# Shaping a minibinder for a DUF7674 protein

The target is a DUF7674 domain-containing protein from Chitinophagaceae, and the sequence used here may be just one domain of it. The binder is a helical miniprotein of 73 residues.

Target: MITRYEVPVLLKATIPDLQQTCMPAKASLEIYVAMNSFTDLTRHAVEDHNMNLAKRCFTLAEKLYREGDSLVKLLIENCFVYSFSLFMPKDRHEMLIVESMIPASLYNLYVKQVSASGC

Starting binder: NSGKSSRELKFERLERLLKKMAKEDDEFLRKFDEEAEKLGMSPEERARIRAELKEEQKEDERFVVEILVKANN

Backbone model:
């Protein structure tokens, strides 16, 4: 099980681009800052068509959702996956390309979130 | 549970999540105590780090309550 205390170090070790992330004023906020930075990096990777980085980010996010503790799972679902609406294109061709990068488990979470909002 | 309101079910879900988080936090603190013993960490430094971890755990619980309460408003 990946604990919330391991996540900031794990993210920075797995995604070198995150090593530039600013440290928060309180240590108790470190996971939230790290998760937000990871989410933003993933969105920018998609927007910049950096397929290698985007797939690496989505693969790590899927692992965190599968193996994370209760808070880590909550953050993936409610922060990381919730952010997909910010980069999901409206054009169907572009949307299929982006969808091909997203692991099925995370995409299913996103679809459930969109469906719950439309009900 | 057909006799429970939507608010009661939501509160029970929040309670279950907070209880699960508390178990995960207790296990982490137990692991911390084991590692601190092996490293010969001073009692003062152990107490300081434990206090910081407990403050972090309170922040995590507050965040979870905010997410789950606001998600329904």

The site is mostly helical. It includes the target's R4 and Y5, a stretch from K26 to Y32, and another from D69 to C79. Every structure and outcome below comes from prediction, and no binding was measured.

Each design is compared with the working design, the best so far, beginning with the starting binder. Edited positions always belong to the binder.

## 1. What does D25->N + F28->R + E56->Y do?

Binder D25 forms a salt bridge with target R4 and a hydrogen bond with Y5. F28 rests against Y5, and E56 against Y5 and S28.

Prediction: a loss, with no reliable placement of the binder. Removing an acid and adding an arginine near the positive R4 may be unfavorable, but the edits cannot be separated.

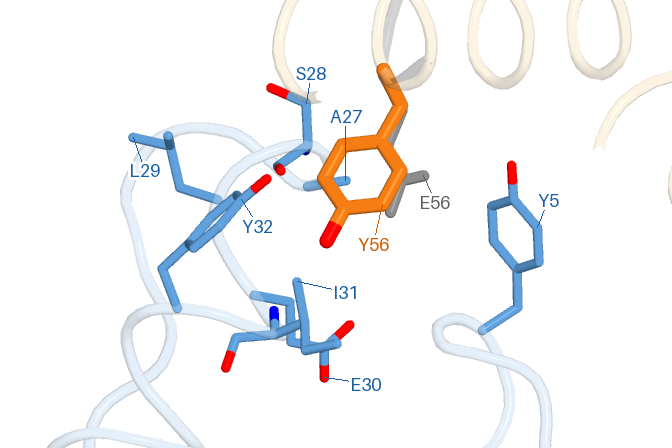
E56->Y, overlaid on the earlier pose near target Y5, S28 and Y32, with the old side chain gray, the new one orange and the target's residues blue. In every panel, a dashed line is a polar contact in that particular model; the text follows the consensus of the predictions, so the two can differ.

## 2. How does K20->T + F28->I fare?

Binder K20 only grazes target S70, while F28 lies against Y5.

Prediction: this design comes out behind, and its pose is uncertain. Isoleucine may be a poor substitute for a flat ring beside Y5, though K20->T could also contribute.

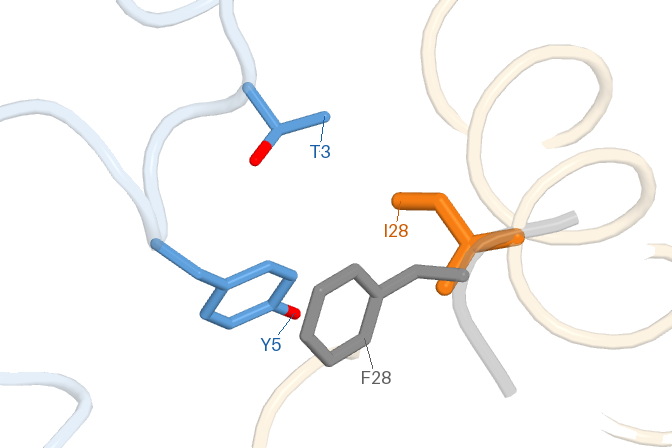
F28->I beside target T3 and Y5.

## 3. What follows from E56->R + D60->E + L68->H?

Binder E56 contacts target Y5 and S28, and L68 brushes L74. D60 pairs with R4, hydrogen bonds to Y32 and touches L71.

Prediction: the modelled interface deteriorates, leaving no dependable pose. Reversing the charge at 56 or lengthening the acid at 60 might disturb the arrangement around R4.

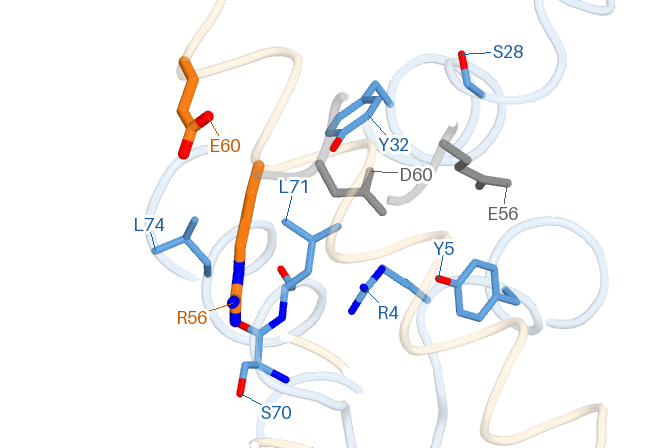
D60->E and E56->R, overlaid on the earlier pose near target R4, Y5, S28 and Y32.

## 4. What about D60->Y + F63->L + I67->V?

Binder D60 has polar links to target R4 and Y32, F63 leans on Y32 and L75, and I67 meets N78.

Prediction: a gain, and this becomes the working design. Y60 nestles among target R4, Y5, A27, S28, I31 and L71. L63 contacts S28, Y32 and L71, and V67 contacts L74 and N78. Elsewhere, binder R13 pairs with target E77, L17 reaches L74 and the M21 backbone hydrogen bonds to R4, while E56 leaves Y5 and S28. Broad ring packing plausibly outweighs the lost salt bridge, though the gain belongs to the edits together.

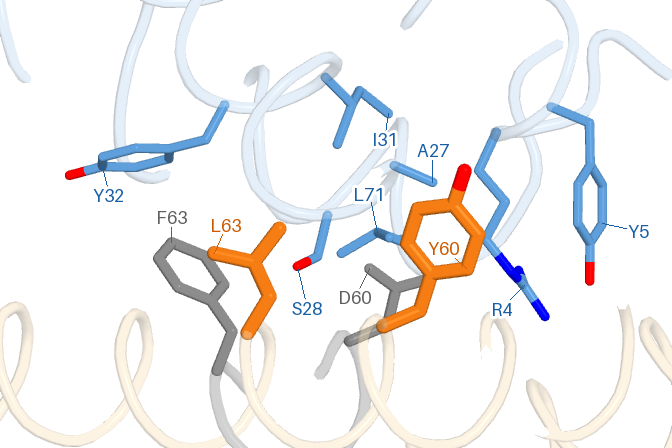
D60->Y and F63->L among target R4, Y5, I31, Y32 and L71.

## 5. What happens with Y60->F?

This removes only the hydroxyl from Y60, which sits among target R4, Y5, A27, S28, I31 and L71.

Prediction: essentially no change, so Y60 stays. Phenylalanine keeps those neighbors except I31. The binder's R13 salt bridge and the hydrogen bonds from M21 and D25 drop out at no clear cost. The ring seems to matter more than its hydroxyl.

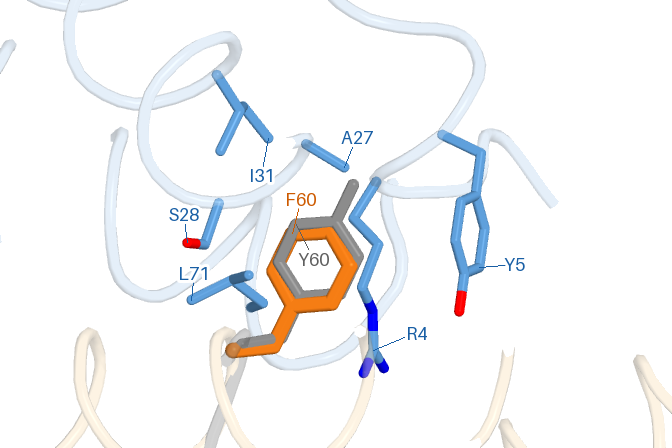
Y60->F among target R4, Y5, A27, S28, I31 and L71.

## 6. How does M21->L + Y60->L compare?

Binder M21 lies against target R4 and hydrogen bonds to it through the backbone. Y60 occupies the pocket between R4, I31 and L71.

Prediction: a large loss, with no trustworthy pose. Leucine may fill the pocket less well than a ring, although branching at 21 could share the blame.

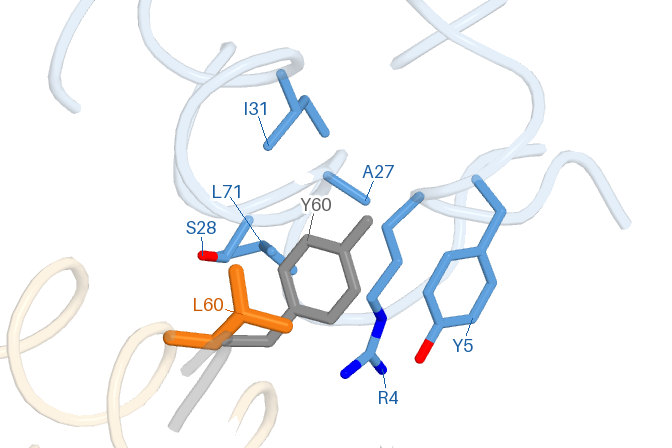
Y60->L near target R4, Y5, I31 and L71.

## 7. What comes of L17->I + F28->R + E56->F?

Binder L17 contacts target S70 and L74, F28 contacts Y5, and E56 now rests on A27.

Prediction: the design falls far behind and has no settled placement. As in design 1, an arginine at 28 comes with an aromatic residue at 56. Either could be at fault, as could L17->I.

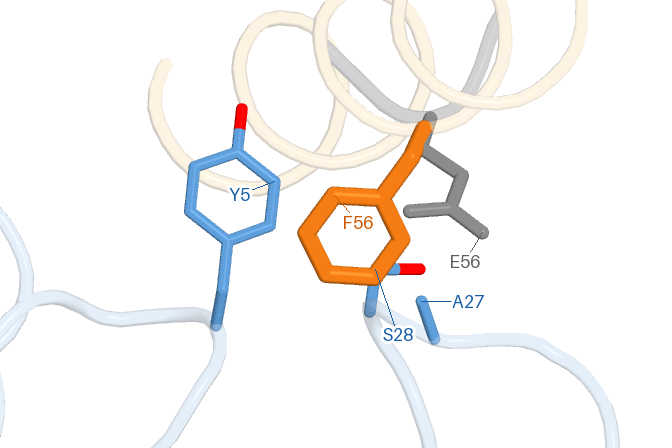
E56->F, overlaid on the earlier pose near target Y5, A27 and S28.

## 8. Where does D25->E + Q57->F + V67->Q lead?

Binder D25 links target R4 and Y5, Q57 lightly touches Y5, and V67 sits against L74 and N78.

Prediction: the modelled interface deteriorates sharply, and the pose becomes unreliable. Possible causes are a longer acid misaligned with R4, a ring crowding Y5, or a polar amide against the greasy L74.

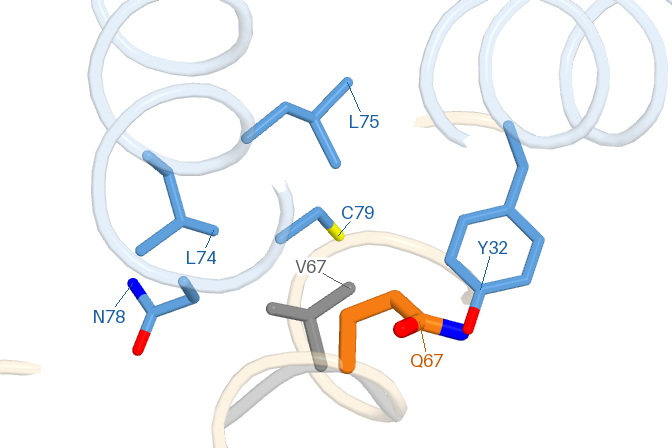
V67->Q, overlaid on the earlier pose near target L74, L75 and N78.

## 9. What is the effect of Y60->R?

The ring of Y60 lies against target R4 and Y5 as well as the nonpolar A27, I31 and L71.

Prediction: this single edit strongly destabilizes the modelled complex, and no convincing pose remains. Arginine would put a positive charge in a partly nonpolar pocket next to R4, which likely explains the loss.

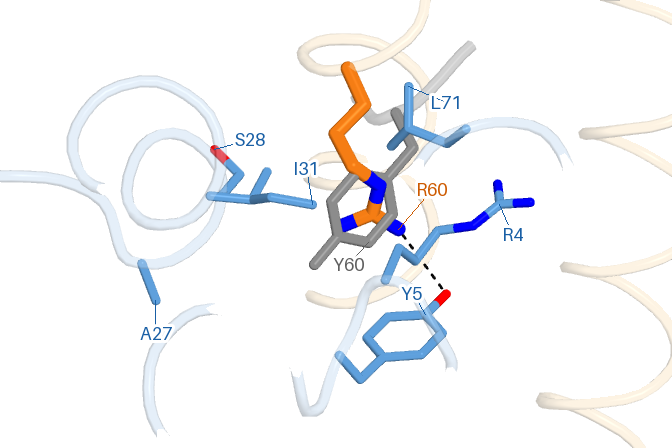
Y60->R near target R4, Y5, I31 and L71.

## 10. What does V64->A do?

Binder V64 presses against target L74.

Prediction: it comes out ahead, and A64 joins the working design. Alanine only skims L71 and L74, and binder L68 also eases off L74. These contacts do not explain the gain. Alanine's preference for helices, or relief of crowding, might.

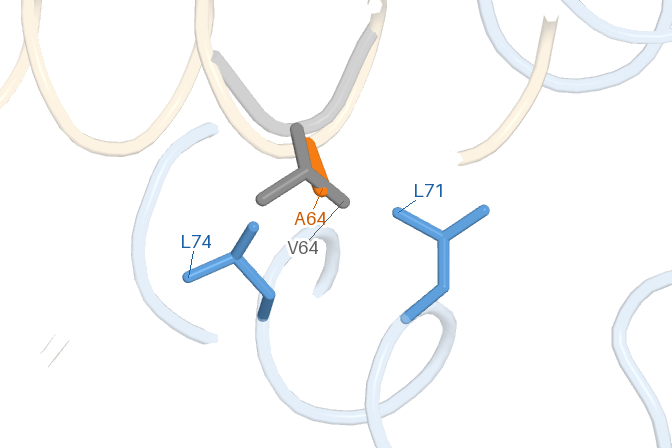
V64->A beside target L71 and L74.

## 11. And V67->A?

One helical turn along, binder V67 contacts target L74 and N78.

Prediction: a large loss. A67 keeps L74 but no longer reaches N78. Packing also disappears between binder L17 and target L74, E59 and K26, and L63 and L71. Valine's bulk appears to help seat the wider interface.

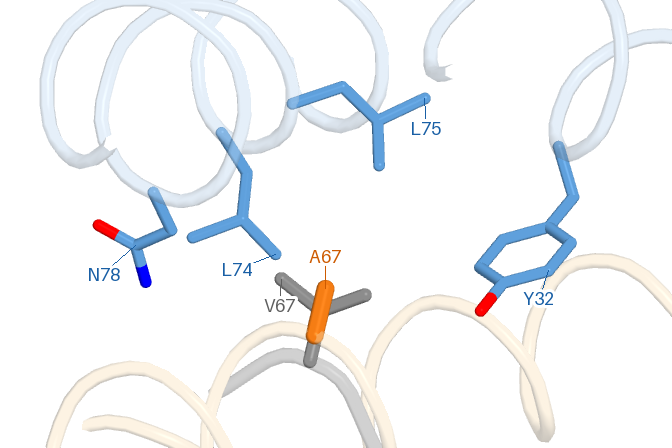
V67->A near target Y32, L74, L75 and N78.

## 12. How does F28->Y + L68->Y fare?

Binder F28 rests on target Y5, and L68 has only a glancing contact with L74.

Prediction: the modelled interface improves, and both edits enter the working design. Y28 still rests on Y5, and Y68 hardly meets L74. With contacts so similar, the reason is unclear, and neither edit can take the credit alone.

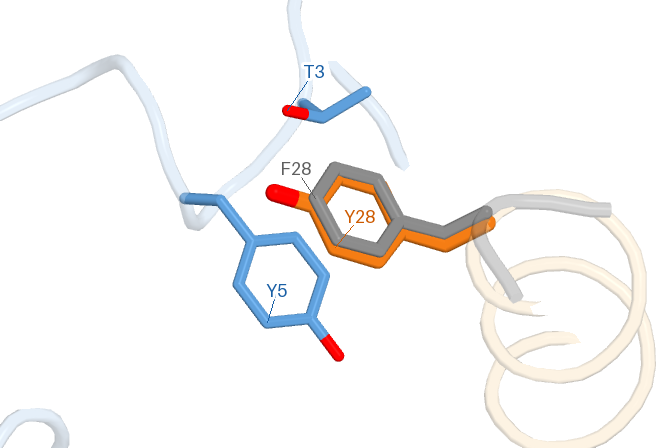
F28->Y beside target T3 and Y5.

## 13. What follows from L17->V + R46->A?

Binder L17 touches target S70 and L74, while R46 has no consistent partner on the target.

Prediction: about level, so neither edit is kept. V17 retains only L74, and A46 stays out of contact. Binder A71 gains packing with target Y82 and N72 a hydrogen bond to N78, perhaps offsetting the hydrogen bonds lost from M21 to R4 and from D25 and Q57 to Y5.

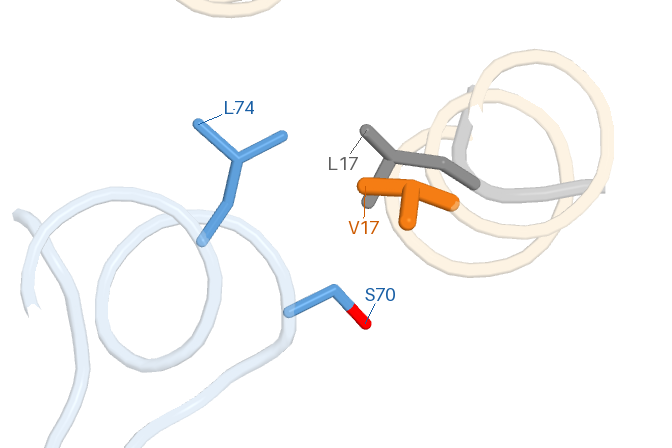
L17->V beside target S70 and L74.

## 14. What happens with V69->L?

Binder V69 makes no lasting contact with the target.

Prediction: no real difference, and V69 stays. Leucine finds no partner either, as expected for a position outside the interface.

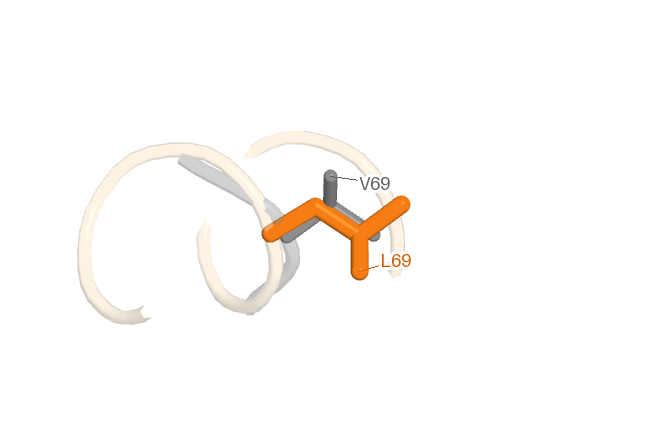
V69->L, with no target residue close enough to draw.

## 15. How does L53->I compare?

Binder L53 just brushes target Y5.

Prediction: a tie, leaving the working design as it is. Isoleucine gives up that faint contact, which apparently contributes little.

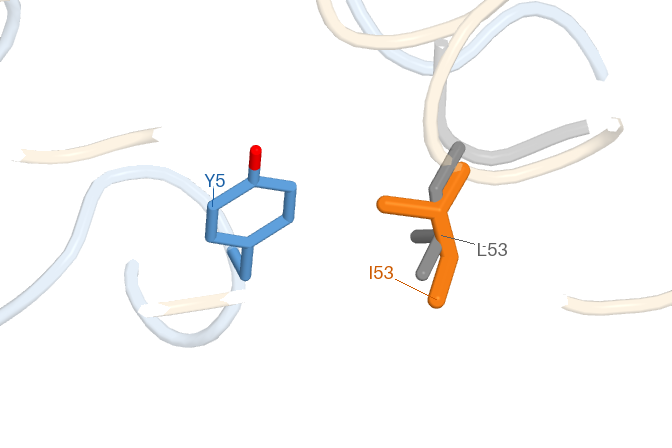
L53->I near target Y5.

## 16. What comes of M21->V + Y28->L?

Binder M21 lies against target R4 and L71, with its backbone hydrogen bonded to R4. Y28 sits against Y5.

Prediction: the pair is expected to destabilize the complex considerably. V21 scarcely reaches R4, S70 and L71, and the backbone bond is gone. L28 still meets Y5, but binder D25 and Q57 lose their hydrogen bonds to it, and L63 leaves S28. Design 13 sheds the same hydrogen bonds without penalty, so reduced packing at 21, 28 or both is the likelier cause.

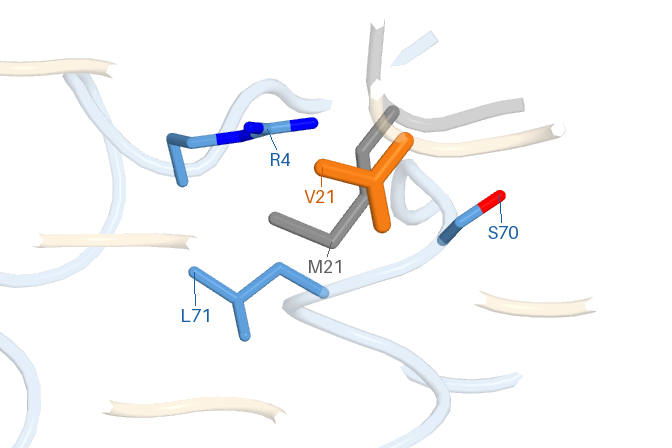
M21->V near target R4, S70 and L71.

## 17. What does S6->A + L17->V + D26->E do?

Binder L17 contacts target S70 and L74. Neither S6 nor D26 regularly touches the target.

Prediction: roughly even, and the edits are not carried forward. A6 grazes target C119, E26 stays clear, and V17 keeps only L74. The gains and losses of design 13 recur, joined by a salt bridge from binder R13 to target E77. The shared L17->V probably drives this neutral rearrangement.

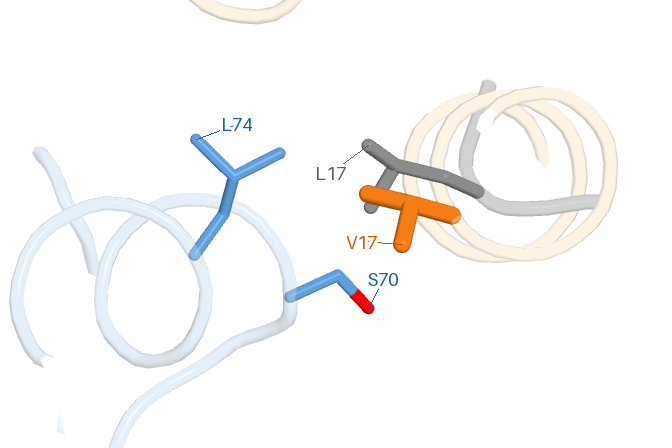
L17->V next to target S70 and L74.

## The final binder

The best overall is design 12, carrying F28->Y + D60->Y + F63->L + V64->A + I67->V + L68->Y. It comes out far ahead of the starting binder in the prediction, with a confidently modelled interface.

Final binder: NSGKSSRELKFERLERLLKKMAKEDDEYLRKFDEEAEKLGMSPEERARIRAELKEEQKEYERLAVEVYVKANN

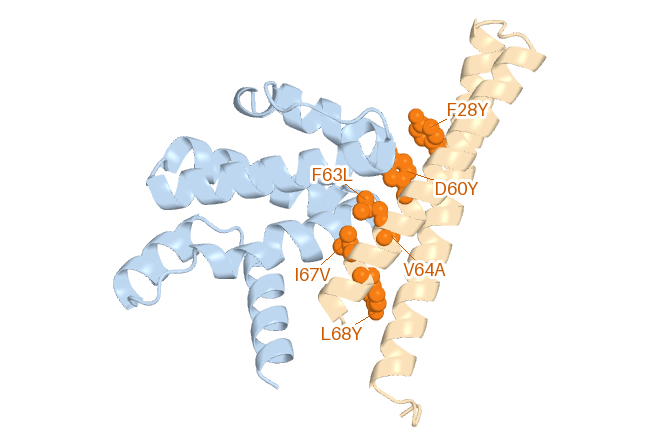
The final complex, with the target pale blue, the binder pale orange and the side chains that differ from the start as orange spheres.

## What this target wants

The predictions favor an aromatic ring at binder position 60, tyrosine or phenylalanine, in the pocket around target R4, Y5, A27, S28 and L71. Along the same helix they favor a small alanine at 64 but more bulk at 67, where valine ends up against L74 and L75. Leucine at 63 fits against S28 and Y32.

On the first helix, the favored design keeps methionine at 21 against target R4 and L71, and a ring at 28 against Y5. Replacements of that methionine, and nonaromatic residues at 28, all lose, though always alongside other edits. Leucine or valine serves at 17.

The final model also has polar contacts that were never tested alone: binder E24 and D25 pair with target R4, E59 pairs with K26, E24 hydrogen bonds to S70, and D25 and Q57 hydrogen bond to Y5.

The predictions argue most clearly against arginine at 60 and alanine at 67. Conservative edits at the peripheral positions 53 and 69 make little predicted difference.